# Side-chain replacements in a nanobody against HigA

The target was a bacterial HigA family addiction module antidote protein: MLNPPHLGELIRESMDDVGWNVTETATRLGCERGTLSRLLNGKARISAKLALALEDIGWSTADHWMRLQASYELAQARRDRASAQRRAGAIHV

The starting binder was a nanobody: QLQLVESGGGLVQAGGSMRLSCAASREIGSDSVGWHRQAPGKQRELVAKIIRYVTIYADSVKGRFTISRDNTKNTVYLQMNSLKVEDTAVYYCAAFDFQDLKRYWGQGTQVTVSS

Computed backbone of the complex, before any changes:
Amino acid sequence: MLNPPHLGELIRESMDDVGWNVTETATRLGCERGTLSRLLNGKARISAKLALALEDIGWSTADHWMRLQASYELAQARRDRASAQRRAGAIHV
Amino acid sequence: QLQLVESGGGLVQAGGSMRLSCAASREIGSDSVGWHRQAPGKQRELVAKIIRYVTIYADSVKGRFTISRDNTKNTVYLQMNSLKVEDTAVYYCAAFDFQDLKRYWGQGTQVTVSS
Repeated sequence: MLNPPHLGELIRESMDDVGWNVTETATRLGCERGTLSRLLNGKARISAKLALALEDIGWSTADHWMRLQASYELAQARRDRASAQRRAGAIHV
Repeated sequence: QLQLVESGGGLVQAGGSMRLSCAASREIGSDSVGWHRQAPGKQRELVAKIIRYVTIYADSVKGRFTISRDNTKNTVYLQMNSLKVEDTAVYYCAAFDFQDLKRYWGQGTQVTVSS
């Protein structure tokens, strides 16, 4: 997958499916609302602690969440590298 | 434009098993794809979903239902075991496309569990 969505989008879409708002989701995960909000808005990466909390509520395994985070970060790094090469004049028209 | 076609529903006795299929009109490996159900007089609720290799189940079906995906056939399956009368509903396949931010629905398939 060349352009995966941020994990916050996956979690938000899943919250919508089960009808949970941010406050209820944070309570079920045992985390602070602000911690969850930053993840949902793409301002933070998922931590192993939060990945385990997702597993505890039955949302897949912590391994799956951590691998999705790694895939996202690698995809972003590849895009950033390609953009920097274009700005340095590596492509001439 | 994503089209979804459900199949496999019908009548089954309590304690029995049934497998639903949802065939997609394109590759769905990057989409959120799953099953919702609506019983008479109730709101539609999530049953199970899969996003890449992440799976999410409603508490009421955990341990009894299994969602899976075959990307070579663009198909998502719901294996339903140990069926109960309260599982009786219309089951809808749904997919959320993260590129266009739209949710797409199948037409639904009836599952009826008799006691």

The target site combined an acidic helix (Glu9, Glu13, Asp17), a largely nonpolar patch (Pro5, Leu10, Trp59, Trp65, Leu68) and exposed backbone at Ser60. Numbering runs sequentially along each chain, without an antibody scheme, and all replacements were in the binder. All structures and binding effects here were computed, not measured.

## Ser30→Phe + Phe98→His

Ser30 in CDR1 touched target Met1, and Phe98 in CDR3 lay against target Pro5, Glu9, Leu10 and Glu13. The prediction was essentially unchanged binding, so the start remained the running best. Phe30 reached target Pro4, Pro5 and Leu68, while His98 traded packing on target Glu13 for a hydrogen bond to Glu9. Gains and losses may have cancelled.

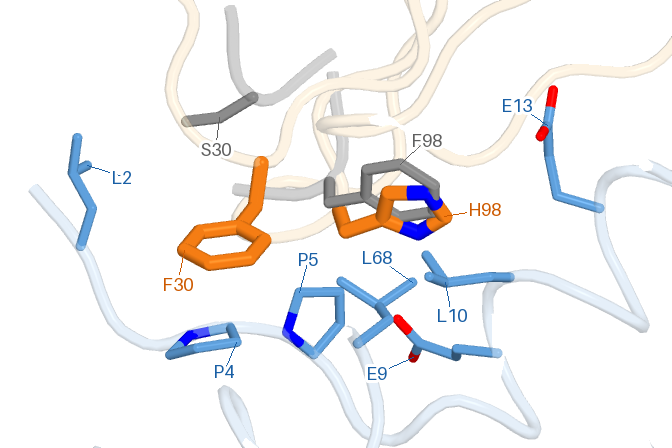
Ser30→Phe + Phe98→His near target Pro4, Pro5 and Glu9, with old side chains gray, new ones orange and target residues blue. Only one of the repeated predictions is pictured each time, with dashes for its possible hydrogen bonds; the description keeps to bonds found in a majority of the models.

## Tyr53→Val + Phe96→His

Tyr53 in CDR2 contacted target His64, Arg67 and Leu68, and Phe96 in CDR3 touched target Glu13. The pair produced a predicted gain and became the running best. Val53 kept a backbone hydrogen bond to target His64 but lost Arg67. His96 still touched target Glu13, whose charge may suit a polar ring, though neither replacement was tested alone.

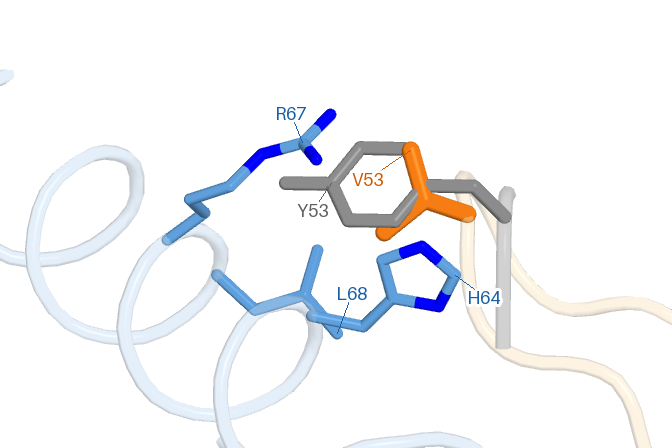
Tyr53→Val beside target His64, Arg67 and Leu68.

## Val53→Leu + Thr55→Ala

Val53 rested on target His64 and Leu68, while Thr55 in CDR2 paired its backbone with that of target Ser60. These replacements sharply reduced modelled binding and were dropped. No reliable pose emerged. Both removed β-branched side chains, which may have supported the local backbone shape.

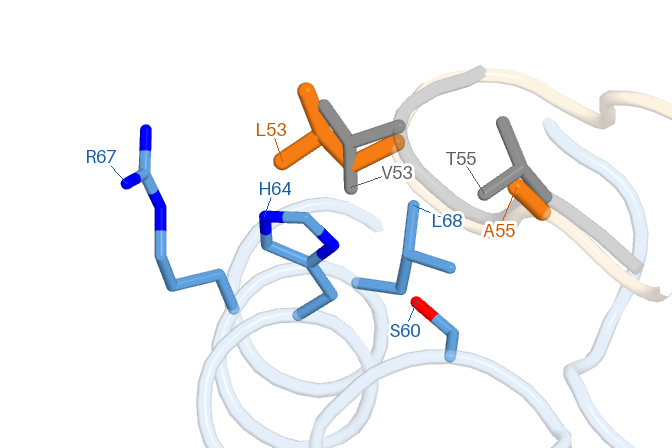
Val53→Leu + Thr55→Ala near target Ser60, His64 and Leu68.

## Gly29→Tyr + Ile51→Pro + Arg52→Lys + Val54→Thr

Gly29 in CDR1 grazed target Met1. In CDR2, Ile51 touched target Leu10, Arg52 target Met1 and Leu68, and Val54 target Ser60, Trp65 and Leu68. The set was a large predicted loss, and the binder could not be placed confidently. Proline may have distorted CDR2, but its effect was not isolated.

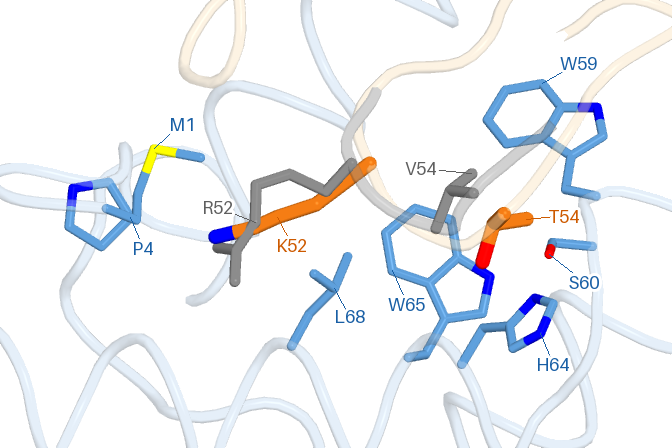
Arg52→Lys + Val54→Thr laid onto the earlier pose, near target Met1, Trp65 and Leu68.

## Ile56→Asn

Ile56 in CDR2 packed against target Trp59. The model suggested lower affinity than before. The pose changed and Asn56 had no steady partner, probably because a polar amide poorly replaces a hydrocarbon against an indole ring.

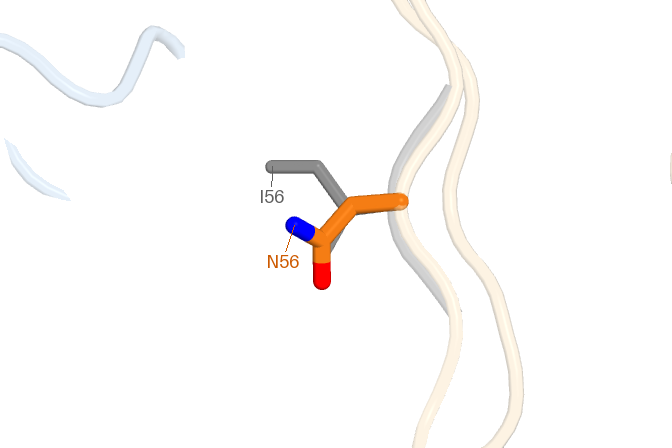
Ile56→Asn, with the earlier binder laid onto this candidate's pose.

## Val54→Ile

Val54 sat among target Ser60, Trp65 and Leu68. This candidate was expected to surpass the running best and was carried forward. Ile54 kept those contacts and added target His64, so its extra carbon probably filled spare room.

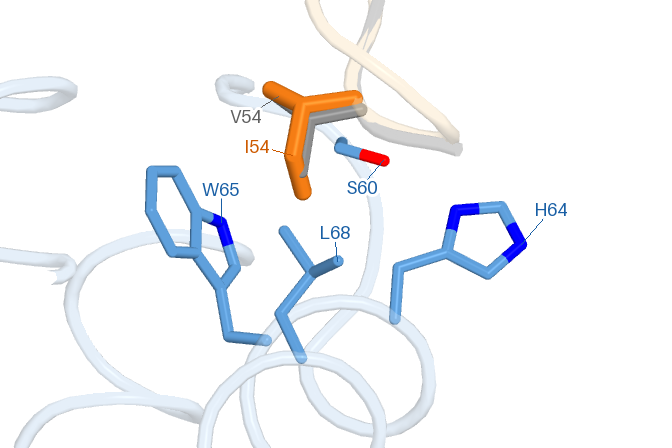
Val54→Ile among target Ser60, His64, Trp65 and Leu68.

## Val53→Asp + His96→Lys

Val53 touched target His64 and Leu68, and His96 touched target Glu13. The prediction was much weaker binding. In a different pose, Lys96 formed salt bridges with target Glu13 and Asp17, while Asp53 had no stable contact. The new ion pairs apparently could not offset disruption at CDR2.

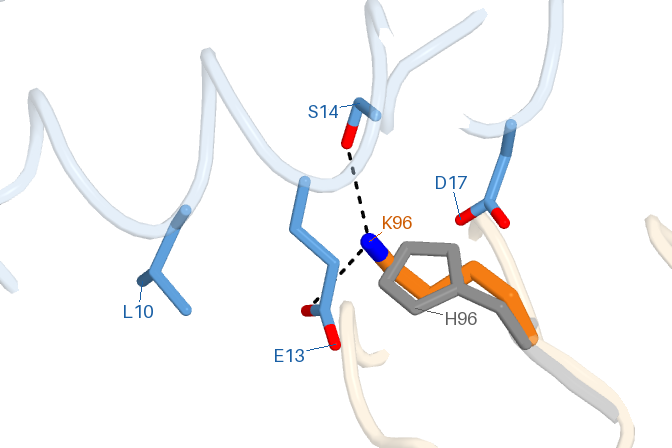
His96→Lys near target Glu13, Ser14 and Asp17, with the earlier binder laid onto this candidate's pose.

## Val53→Arg

Val53 offered a nonpolar surface to target His64 and Leu68. Introduced into the running best, arginine produced a computed loss. It kept the backbone hydrogen bond but lost the packing and approached target Arg67, which likely repelled it.

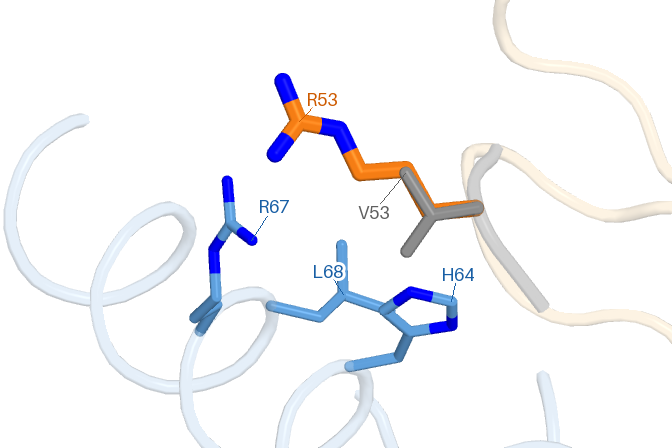
Val53→Arg beside target His64, Arg67 and Leu68.

## Ile51→Leu + Val53→Tyr + Lys102→Glu + Arg103→Lys

Ile51 touched target Leu10, and Val53 target His64 and Leu68. In CDR3, Lys102 had no steady partner, while Arg103 formed salt bridges with target Glu13 and Asp17. The combination boosted predicted binding, and all four were kept.

Leu51 added target Pro5, and Lys103 preserved the salt bridges, while Glu102 stayed unengaged. Tyr53 packed against target His64, Arg67 and Leu68 and hydrogen-bonded to the backbone of the latter two. Broader packing may have helped, but tyrosine cannot take sole credit, especially since an earlier improvement had removed it.

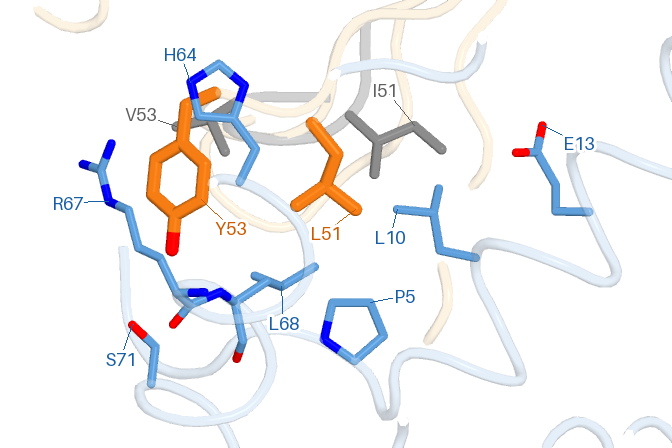
Ile51→Leu + Val53→Tyr near target Pro5, Leu10, His64, Arg67 and Leu68.

## Lys49→Gln + Tyr53→Lys

Lys49 in CDR2 paired with target Glu13 and Asp17 and hydrogen-bonded to Ser14; Tyr53 lay along target His64, Arg67 and Leu68. This pair was a large predicted loss, with no dependable pose. Removing salt bridges and putting a positive charge near target Arg67 could both have contributed.

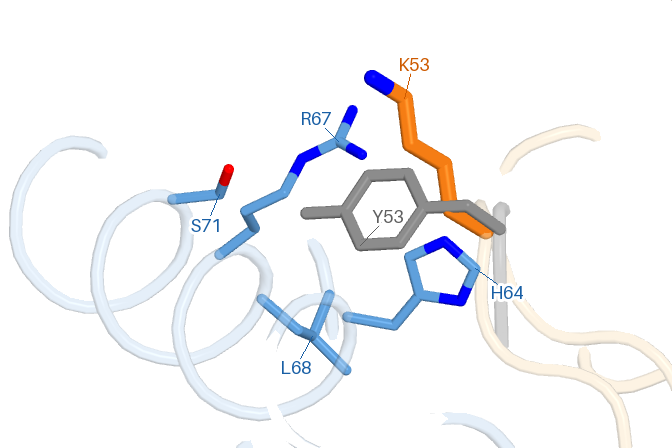
Tyr53→Lys laid onto the earlier pose, beside target His64, Arg67 and Leu68.

## Gly29→Tyr + Ile54→Asn + Ile56→Trp + Phe98→Ser

Gly29 had no steady contact, while Ile54, Ile56 and Phe98 together covered target Pro5, Leu10, Trp59 and Trp65. The model left affinity far lower and the pose uncertain. Polar residues at binder positions 54 and 98 plausibly stripped away nonpolar packing.

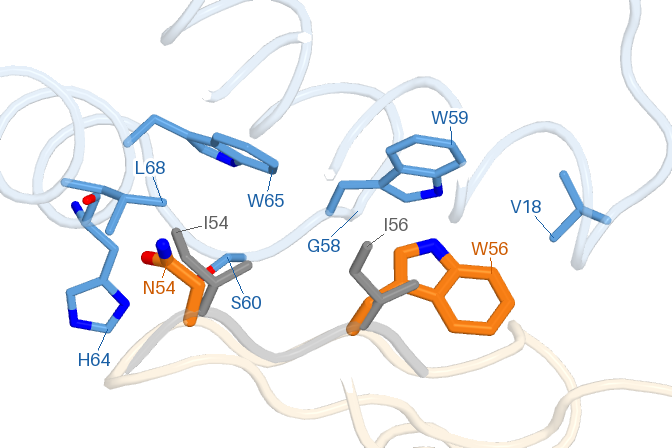
Ile54→Asn + Ile56→Trp laid onto the earlier pose, near target Trp59, Ser60 and Trp65.

## Glu27→Tyr + Tyr53→His + Ile56→Trp + Leu101→Phe

Glu27 in CDR1 lacked a steady partner, and Leu101 in CDR3 brushed target Glu9. Tyr53 lay around target Arg67, and Ile56 against target Trp59. The candidate was expected to fall far short of the running best. No trustworthy pose explained why, though Trp56, shared with the previous candidate, may have been too bulky.

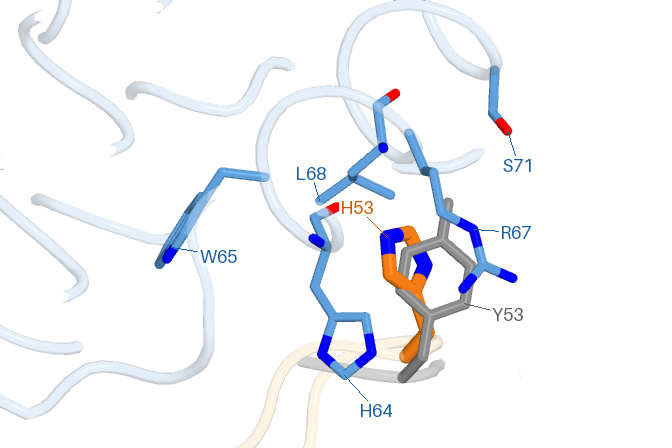
Tyr53→His laid onto the earlier pose, near target His64, Arg67 and Leu68.

## Ser32→His

Ser32 in CDR1 hydrogen-bonded to target Glu13. The prediction for this single replacement was a steep drop in binding. No convincing complex formed, perhaps because a ring could not fit where the small hydroxyl had reached the carboxylate.

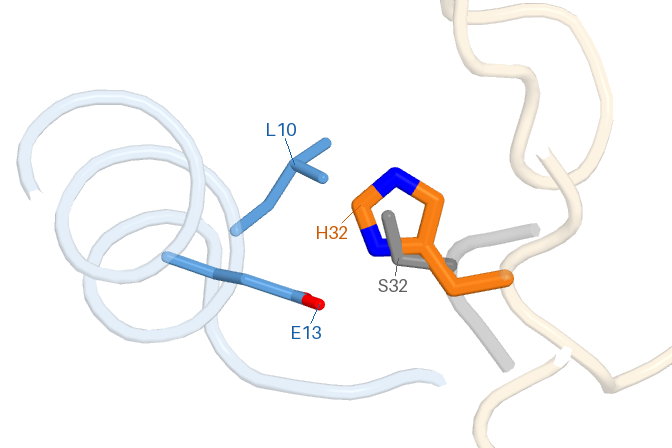
Ser32→His near target Leu10 and Glu13.

## Gly29→Ala + Ser30→Ala + Arg52→Leu + Phe98→Tyr

Gly29 was unengaged, Ser30 hydrogen-bonded to the backbone of target Asn3, Arg52 touched target Met1 and Pro4, and Phe98 covered target Pro5, Glu9, Leu10 and Glu13. The set produced a modelled loss. Tyr98 gained a hydrogen bond to target Glu13, but the other three only skimmed the target, suggesting a looser hold on its N-terminus.

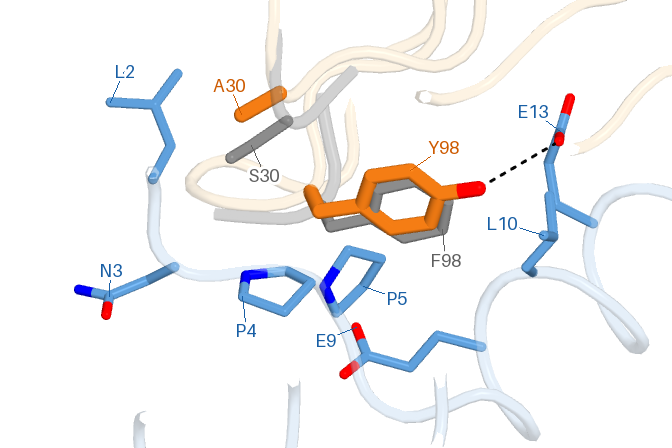
Ser30→Ala + Phe98→Tyr near target Asn3, Pro5 and Glu13.

## Arg52→Tyr + Thr55→Leu + Phe98→Tyr + Leu101→His

Arg52 and Phe98 met the target's N-terminal loop and acidic helix, Thr55 bonded to target Ser60, and Leu101 grazed target Glu9. These replacements left predicted binding about as it was and were not kept. Tyr52 spread over target Leu2, Asn3, Pro4 and Leu68, perhaps offsetting the lost hydrogen bond of binder Ser30. Leu55 retained the backbone bonds, which evidently did not require threonine.

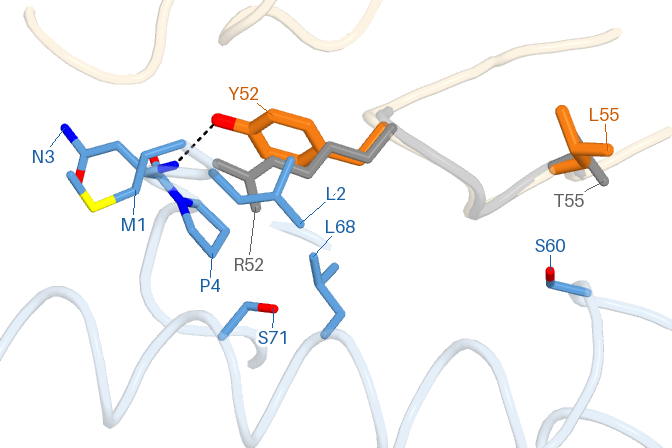
Arg52→Tyr + Thr55→Leu near target Asn3, Pro4, Ser60 and Leu68.

## Tyr53→Thr + Ile56→Glu

Tyr53 engaged target His64, Arg67 and Leu68, and Ile56 touched target Trp59. The pair was a large computed loss. In an altered pose, Thr53 held no steady contact and Glu56 scarcely reached target Asp16. Losing both packing groups probably unseated CDR2.

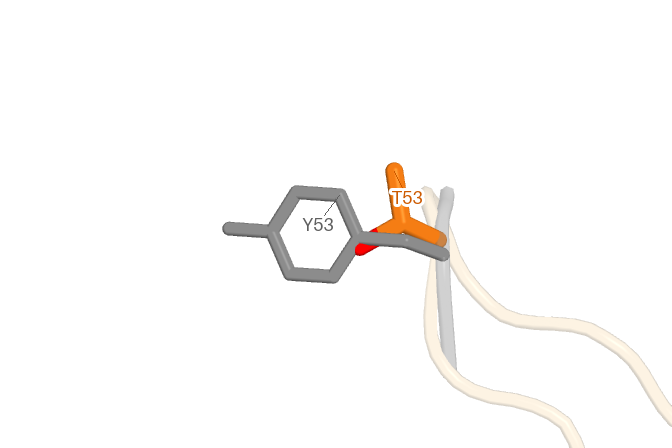
Tyr53→Thr, with the earlier binder laid onto this candidate's pose.

## The overall best and the target's preferences

The best design carried Ile51→Leu + Val54→Ile + Phe96→His + Lys102→Glu + Arg103→Lys and was predicted to bind far better than the start: QLQLVESGGGLVQAGGSMRLSCAASREIGSDSVGWHRQAPGKQRELVAKILRYITIYADSVKGRFTISRDNTKNTVYLQMNSLKVEDTAVYYCAAHDFQDLEKYWGQGTQVTVSS

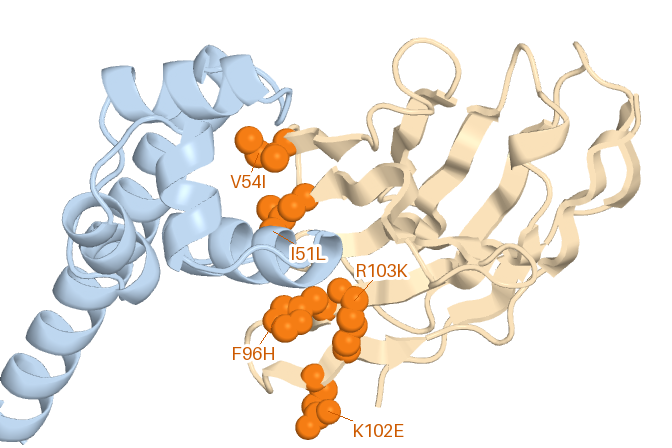
The final complex, with the target pale blue, the binder pale orange and side chains differing from the start as orange spheres.

Against target Glu13 and Asp17, the predictions favored positive charges at binder positions 49 and 103 and a small hydrogen-bonding Ser32, with His96 alongside. Over the nonpolar patch, they favored aliphatic Leu51, Ile54 and Ile56 and an aromatic ring at binder position 98. Position 53 suited tyrosine or valine, position 55 bonded through its backbone, and binder Ser30 and Arg52 held the target's N-terminus.

The predictions argued against charge at binder position 53, bulk at 32 and polar residues at 56. On the weaker evidence of combined replacements, they also disfavored neutralizing Lys49, proline at 51, polar residues at 54 and tryptophan at 56.